Redesigning a nanobody against a death-on-curing family toxin

The target is a type II toxin-antitoxin system death-on-curing family toxin from an uncultured Fretibacterium species.

Target sequence: MSSQGIEWLDEEAILDAVLLLQEQYAGDPIGIINLNPIGYVANLAAVSHYYGSDILALAAVIGRSIIQGHPLQDGNKRLGILLMTLFLSENGLRLQASEKEIAETALSLARGTLDFNGLRSWLEAHTCREKIFSEEEG

Starting nanobody, numbered sequentially rather than by an antibody scheme: QVQLVESGGGLVQPGRSLRLSCAASGYIKGRFVMAWYRQAPGKQRELVASITSRGSTNYADSVKGRFTISRDNGKNTVYLQMNSLKPEDTAVYYCNVQFPFYWGQGTQVTVSS

This is the structural model for those sequences.
């Protein structure tokens, strides 16, 4: 599934994230109202050449596309953060920030007071690499 | 509905070991980051250890070399092996899906002579 060593979010991963968030809504549907941002993220590999192998930039694109694209009736900030986190994790990086820091950043992005470059810089400051030991042999 | 249930806490003497377990139910898959947090009386809840879908781990400095987080995705369970316990490890330990922040009810660990 990866192109040039990048592990991309596919439709299954996005559905899993929506279903996890649905658990917070006590049985009420989460309400997908616009599929375009979801489709864009699911097909990001096809249009990502502008970012090369910049995992942080790609994560920022994912988060911004979801938070500002409003695919859900409610929960767009949480979906955007969850998909960024999942993408980083699948690519050997780990978001390290408090719940408060994450919420403040997501809100700023939703309001438009944090732009793409600001989000990428924030990710760089709040992301660390996973341990380098391989677990493929274990 | 996601539920996280911790077990394995208790009262132990310094230098001994405990193994905490966290069983997850509801829609949780191995792709999500899971963690252990702890909260001592009068203190803020702090991250102890986290583990990613690929098994990569991160630890608070105060527990490195003594605690080990692991997961069994087949049983949807996360563990915390706590060795060489010290009185300062006394706390309620919480299991967590790190995003979007599902929390368990906690299990008490008390390290005392």
């Amino acid at each position: 599934m990866s192109s040039q060593g990048i592990e991309w979010l596919d439709e299954e991963a996005i559905l899993d994230a929506v279903l996890l968030l649905q658990e917070q809504y006590a049985g009420d549907p989460i309400g997908i109202i616009n599929l375009n941002p979801i489709g864009y993220v699911a097909n990001l590999a096809a249009v990502s050449h502008y970012y090369g192998s910049d995992i942080l930039a790609l994560a920022a694109v994912i988060g911004r596309s979801i938070i500002q694209g409003h695919p859900l009736q409610d929960g767009n900030k949480r979906l955007g953060i969850l998909l960024m986190t999942l993408f980083l994790s699948e690519n050997g990086l780990r978001l390290q920030a408090s719940e408060k820091e994450i919420a403040e950043t997501a809100l700023s992005l939703a309001r438009g007071t944090l732009d793409f470059n600001g989000l990428r810089s924030w990710l760089e400051a709040h992301t660390c690499r996973e341990k380098i030991f391989s677990e493929e042999e274990g | 509905q996601v539920q996280l249930v911790e077990s394995g806490g208790g009262l132990v003497q310094p230098g001994r070991s405990l193994r905490l377990s966290c069983a997850a139910s509801g829609y949780i898959k191995g792709r999500f980051v899971m963690a252990w947090y702890r909260q001592a009386p009068g203190k803020q809840r702090e991250l102890v250890a986290s583990i990613t879908s690929r098994g990569s781990t991160n630890y608070a400095d105060s527990v490195k070399g003594r605690f080990t987080i692991s997961r069994d995705n087949g049983k949807n369970t996360v563990y915390l092996q706590m060795n060489s316990l010290k009185p300062e490890d006394t706390a309620v330990y919480y299991c967590n899906v790190q995003f979007p922040f599902y929390w368990g009810q906690g299990t008490q660990v008390t390290v005392s002579s």

Every structure and change in binding described here is computed, not measured.

What does R54S+F101Q do to the starting nanobody?

Result: The candidate is inferior by the score. It removes a positive charge from the second binding loop, CDR2, and an aromatic ring from the third, CDR3. Neither design is placed reliably on the target, so contacts cannot explain the difference. The start remains the incumbent, the design each new candidate is built on and compared with.

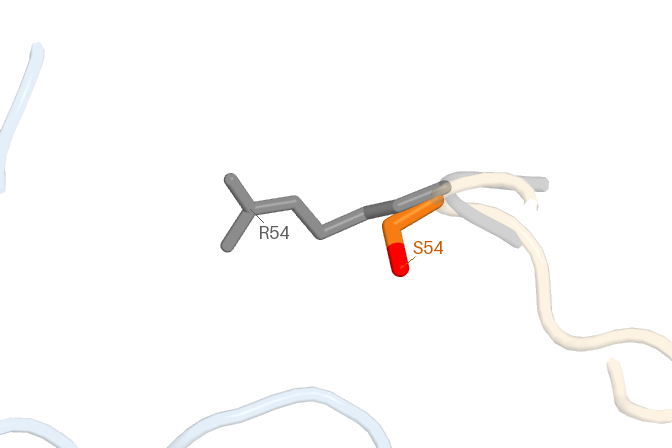
R54S with the old binder overlaid on the new pose; close-ups show old side chains gray, new ones orange and target residues blue, though none is near enough here. Here and below, any dashes link polar atoms that lie close in one sampled model; the text counts only contacts that most of the models share.

How does S50R+R54N fare?

Result: By the score, it is inferior. The pair effectively moves an arginine within CDR2, and the binder's position stays uncertain.

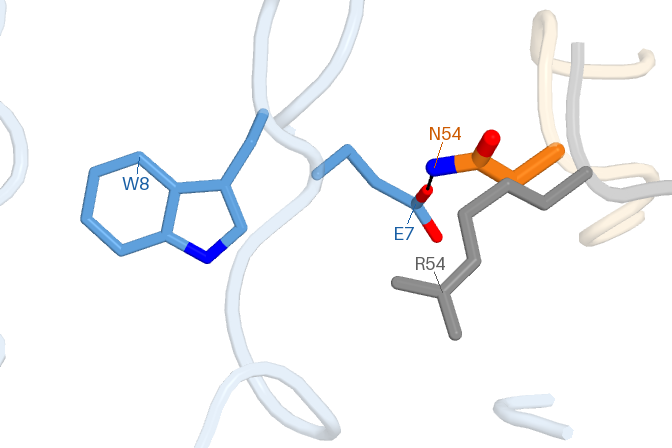
R54N near target Glu7 and Trp8, with the old binder overlaid on the new pose.

What about S50Y+S53H?

Result: This pair is also inferior. Two small CDR2 serines become ring-bearing residues, with no dependable interface to interpret.

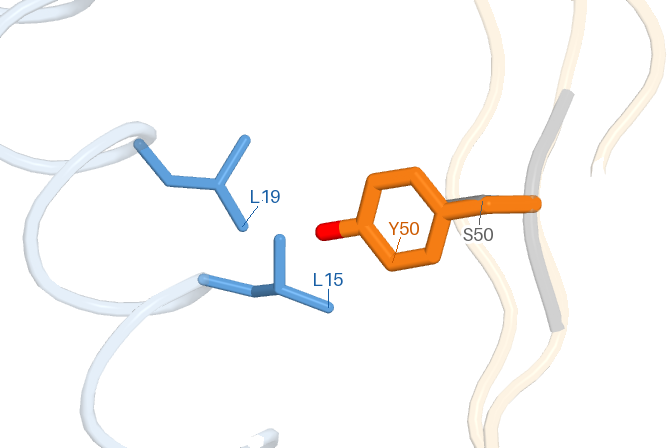
S50Y near target Leu15 and Leu19, with the old binder overlaid on the new pose.

What follows from Y27R+F101L?

Result: The score rates it inferior. A CDR1 aromatic gives way to a positive charge and a CDR3 aromatic to a branched hydrocarbon, but the docking remains unresolved.

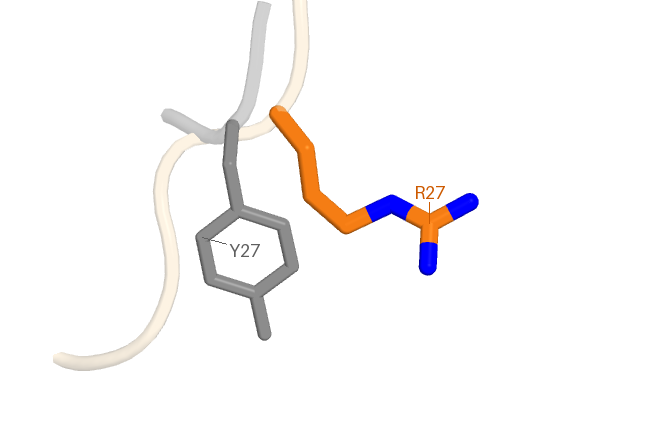
Y27R with the old binder overlaid on the new pose and no target residue in range.

How does S50W+G55R compare?

Result: It is inferior to the incumbent. Both substitutions add bulk to CDR2, one at the expense of a flexible glycine, and again no trustworthy placement emerges.

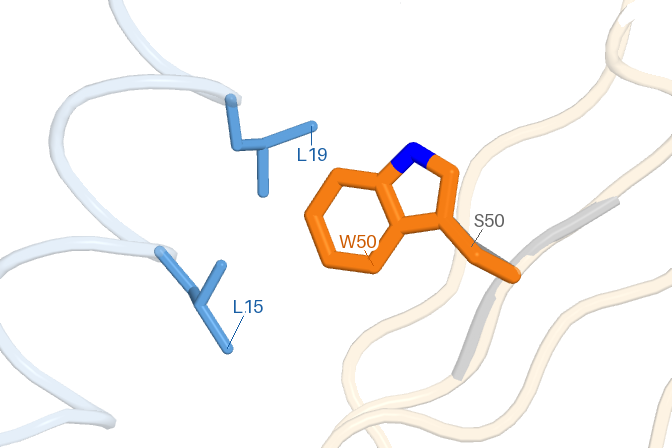
S50W near target Leu15 and Leu19, with the old binder overlaid on the new pose.

What happens with Y27N+F101Y?

Result: The candidate is about level by the score, so the start stays. In its model, binder Tyr101, a phenylalanine with an added hydroxyl, rests against target Glu99. Binder Asn27 finds no lasting partner on the target.

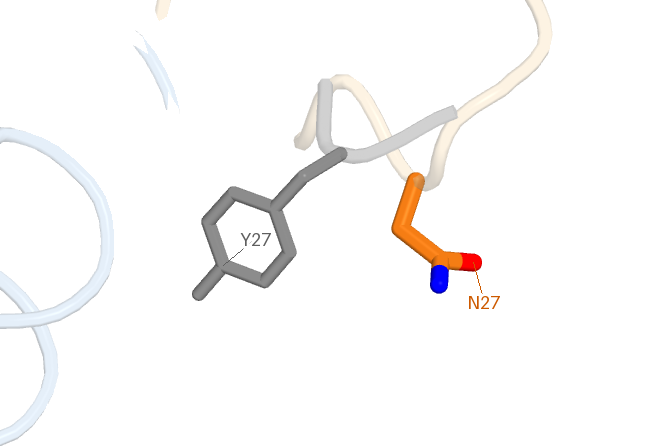
Y27N with the old binder overlaid on the new pose and no target residue in range.

And Y27F+F101K, at the same positions?

Result: This version is inferior. Binder position 27 loses its hydroxyl and position 101 trades its ring for a charged chain. The placement is too uncertain to say which matters.

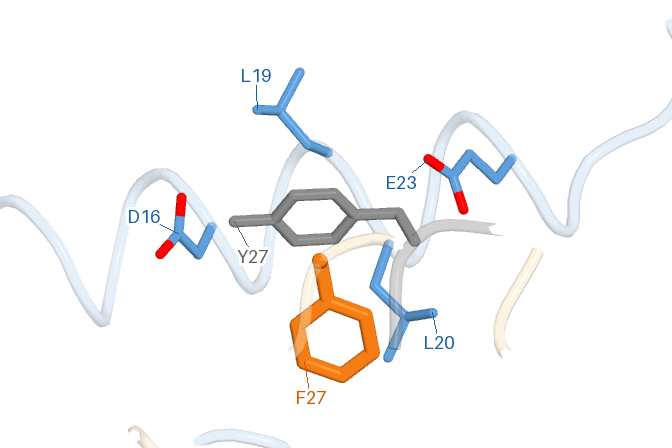
Y27F with target Asp16, Leu19, Leu20 and Glu23.

What does G26P+Q98A do?

Result: It is far superior by the score and becomes the incumbent. The binder now has a well-defined position, although the new residues contribute little direct contact. Pro26 in CDR1 grazes target Glu23, and Ala98 in CDR3 just reaches target Leu20 and Leu82.

The benefit may therefore be indirect. Proline restricts the backbone, while replacing a long, polar glutamine with alanine may let CDR3 settle against two hydrophobic residues on the target's helices. Neither substitution can be credited alone.

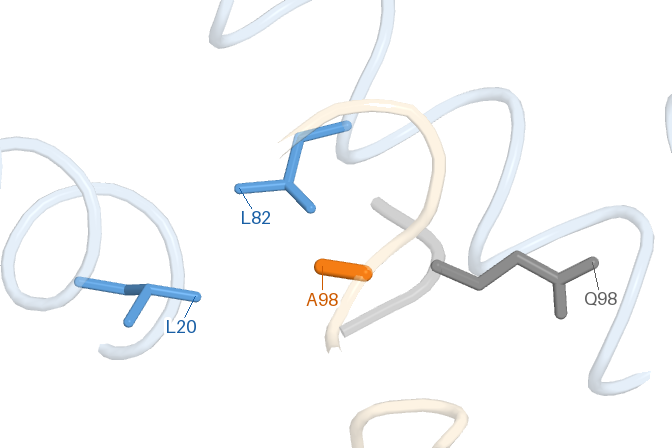
Q98A near target Leu20 and Leu82, with the old binder overlaid on the new pose.

How does this incumbent respond to F99S+F101Y?

Result: The candidate is far inferior. In the incumbent, binder Phe99 lies against target Ile102 and hydrogen-bonds through its backbone to target Thr85. Ser99 only brushes target Leu82 and Thr85. Binder Phe101 contacts target Arg78, Ile81 and Leu82, whereas Tyr101 keeps only Ile81.

The whole binder shifts, gaining some contacts but losing those of its Phe32 and Pro100 with target Leu82 and Ile81. Serine is plausibly too small and polar to replace a ring that helps seat CDR3.

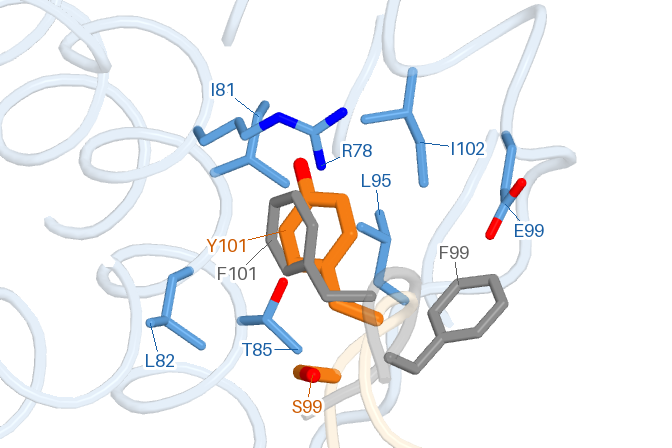
F99S+F101Y with target residues including Arg78, Ile81, Leu82, Thr85 and Ile102.

What does Y27N+F101Y do now that Pro26 and Ala98 are present?

Result: Here the pair is inferior by the score. Binder Tyr101 keeps the phenylalanine's three partners and adds a hydrogen bond to the backbone of target Arg78. Binder position 27 has no persistent contact before or after, but its neighbours Ile28 and Lys29 lose their packing against target Leu20 and Asp16.

A loosened CDR1 may outweigh both that hydrogen bond and a new one from binder Ser53 to target Glu90. The same pair was neutral earlier, so the background matters.

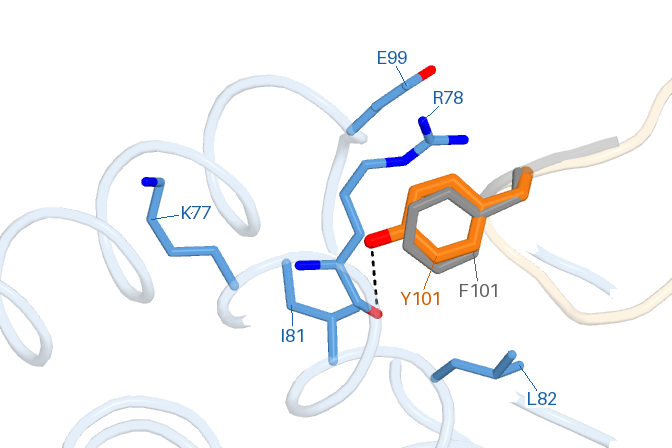
F101Y with target Lys77, Arg78, Ile81, Leu82 and Glu99.

Where does T57I+F101L land?

Result: It is far inferior, and the binder can no longer be placed reliably. Binder Thr57 only skims target Lys131, Ile132 and Phe133, while binder Phe101 sits against target Arg78, Ile81 and Leu82. Losing the broad ring seems the likelier cause, since leucine is hydrophobic but offers less surface. The isoleucine could also contribute.

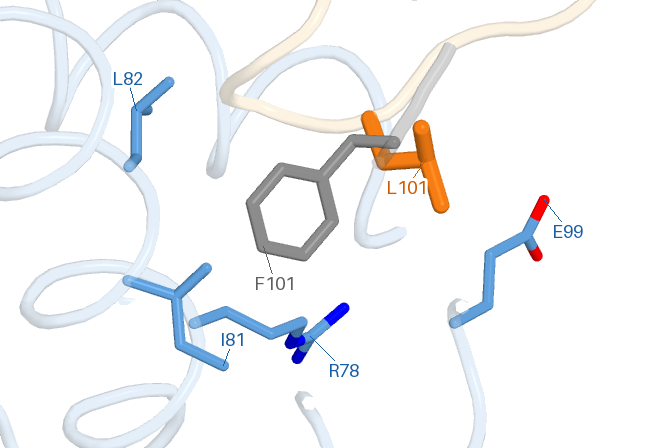
F101L overlaid on the earlier design's pose, with target Arg78, Ile81, Leu82 and Glu99.

What comes of R31H+A98V?

Result: By the score, this candidate is far inferior. Binder Arg31 forms a salt bridge with target Glu90 and a hydrogen bond to the backbone of target Trp8. Histidine, shorter and mostly uncharged, is unlikely to do both. Valine may also crowd the spot beside target Leu20 and Leu82 where alanine fits. The candidate lacks a dependable pose, so both explanations are tentative.

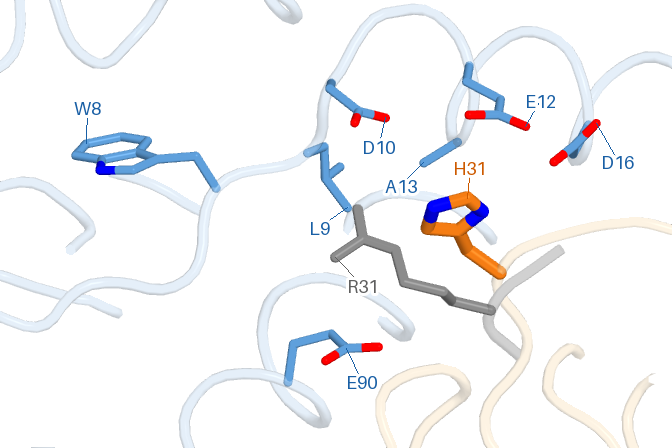
R31H with target residues including Trp8, Asp10, Glu12, Asp16 and Glu90.

How about N58D+P100L?

Result: It is inferior to the incumbent. Binder position 58 moves from target Glu130 to Arg94, as might suit a new negative charge. Binder Pro100 lies against target Ile81 and Ile102, but Leu100 instead meets target Leu20, Gln24 and Arg78.

The binder repositions and, despite new contacts elsewhere, loses the salt bridge from its Arg54 to target Glu7. The proline may help hold CDR3 in a favorable shape.

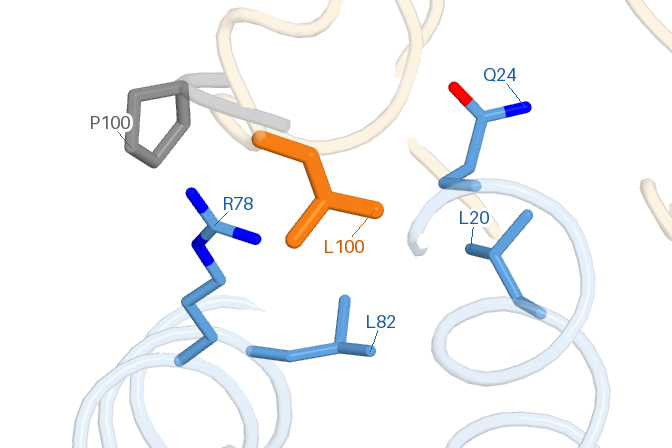
P100L near target Leu20, Gln24, Arg78 and Leu82, with the old binder overlaid on the new pose.

What is the effect of V33G+A98Q?

Result: The score finds it far inferior. Glycine gives up binder Val33's light contact with target Ser89. The restored Gln98 presses against target Leu82 and Leu86, while binder Phe32 moves from target Leu82 to Leu86 and binder Pro100 loses target Ile81.

Glutamine thus makes more contact than alanine, yet may displace its neighbours. That fits a preference for a small residue at 98, though the glycine could share the blame.

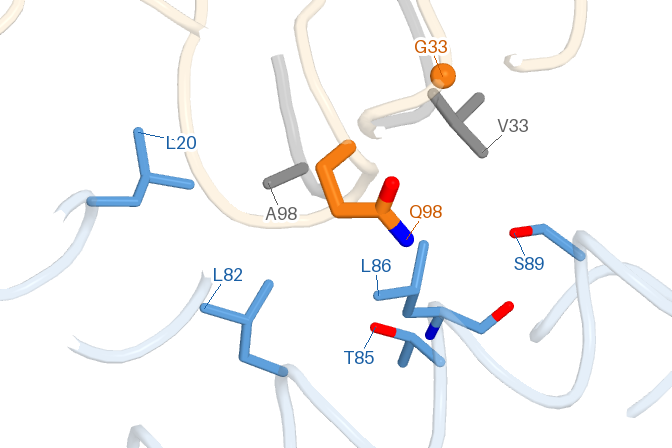
V33G+A98Q with target Leu20, Leu82, Thr85, Leu86 and Ser89.

How does F101Y+Y102L fare?

Result: The candidate is superior by the score and takes over as incumbent. Binder Tyr101 retains target Arg78, Ile81 and Leu82, extends to target Leu21 and Tyr25, and hydrogen-bonds to the Arg78 backbone. Binder Leu102 loses the old tyrosine's hydrogen bond to the backbone of target Leu20 but still lies against Leu20 and Gln24. Elsewhere, binder Arg31 gains contact with target Leu86, and binder Arg54 bonds to the backbone of target Glu90.

Earlier pairs containing F101Y bring no gain, so its company appears to matter. Perhaps the smaller leucine lets the adjacent tyrosine nestle further among the helices.

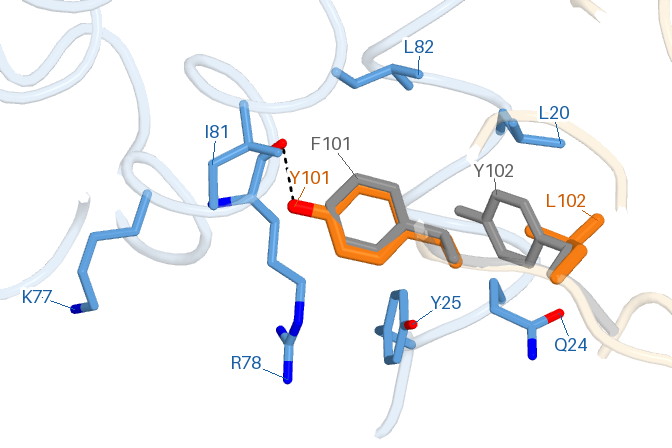
F101Y+Y102L with target residues including Leu20, Gln24, Tyr25, Arg78, Ile81 and Leu82.

What happens with Y27N+T57Y?

Result: This pair is superior, and both substitutions are kept. Where binder Thr57 hardly reaches target Lys131 and Phe133, Tyr57 lies against Phe133 and Glu135 in the loop near the target's C-terminus. It also makes a backbone-to-backbone hydrogen bond with Phe133 and another hydrogen bond to Glu135. A ring with a polar tip suits such a mixed aromatic and acidic surface.

Binder position 27 still has no stable contact. Nearby, binder Lys29 shifts its packing from target Asp16 to Leu19, and binder Arg31 stops packing against target Ala13 and Asp16. The contacts point to Tyr57 as the source of the gain, but it is not tested alone.

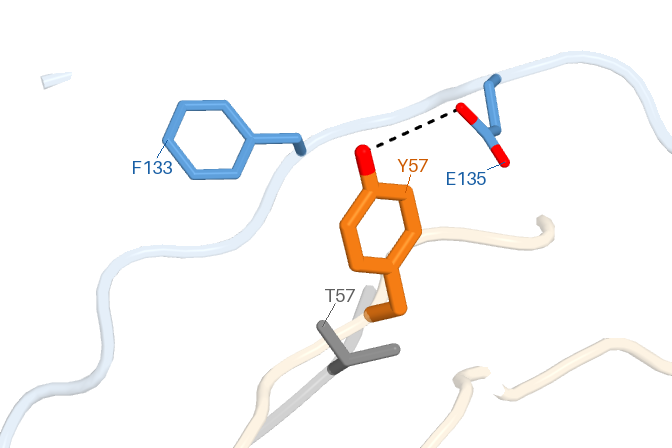
T57Y with target Phe133 and Glu135.

The best design overall carries G26P+Y27N+T57Y+Q98A+F101Y+Y102L. It is far superior to the start by the score, and its interface is predicted with confidence.

Final sequence: QVQLVESGGGLVQPGRSLRLSCAASPNIKGRFVMAWYRQAPGKQRELVASITSRGSYNYADSVKGRFTISRDNGKNTVYLQMNSLKPEDTAVYYCNVAFPYLWGQGTQVTVSS

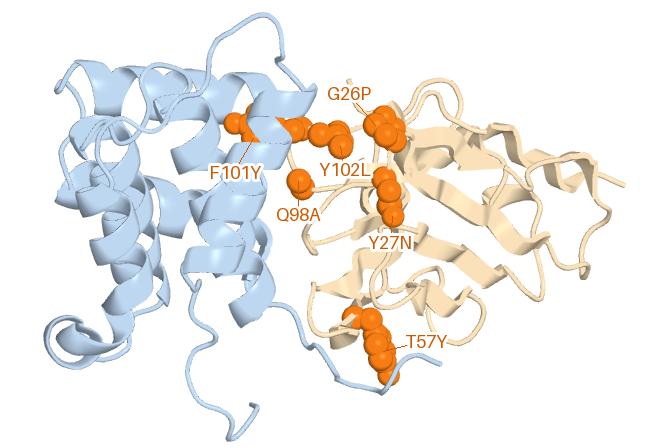
The final complex, with the target pale blue, the binder pale orange and side chains that differ from the start as orange spheres.

What does this target want from a binder? The predictions favor a largely hydrophobic CDR3 laid against the helices bearing target Leu20, Ile81, Leu82 and Ile102. On the binder, that means a small residue at 98, an aromatic at 99, proline at 100, and tyrosine at 101 paired with leucine at 102.

Around that core, the models favor binder Tyr57 against target Phe133 and Glu135, and hydrophobic binder Ile28 and Phe32 against target Leu20, with Pro26 possibly steadying their loop. Positive side chains meet the target's acidic ones: binder Lys29 pairs with target Glu12 and Asp16, and binder Arg54 with target Glu7.

The predictions disfavor candidates that enlarge binder Ala98, strip the ring from 99 or 101, or replace Pro100. Because every substitution is tested in a pair, these preferences are inferences about combinations, and a new hydrogen bond is worth judging alongside the packing lost elsewhere.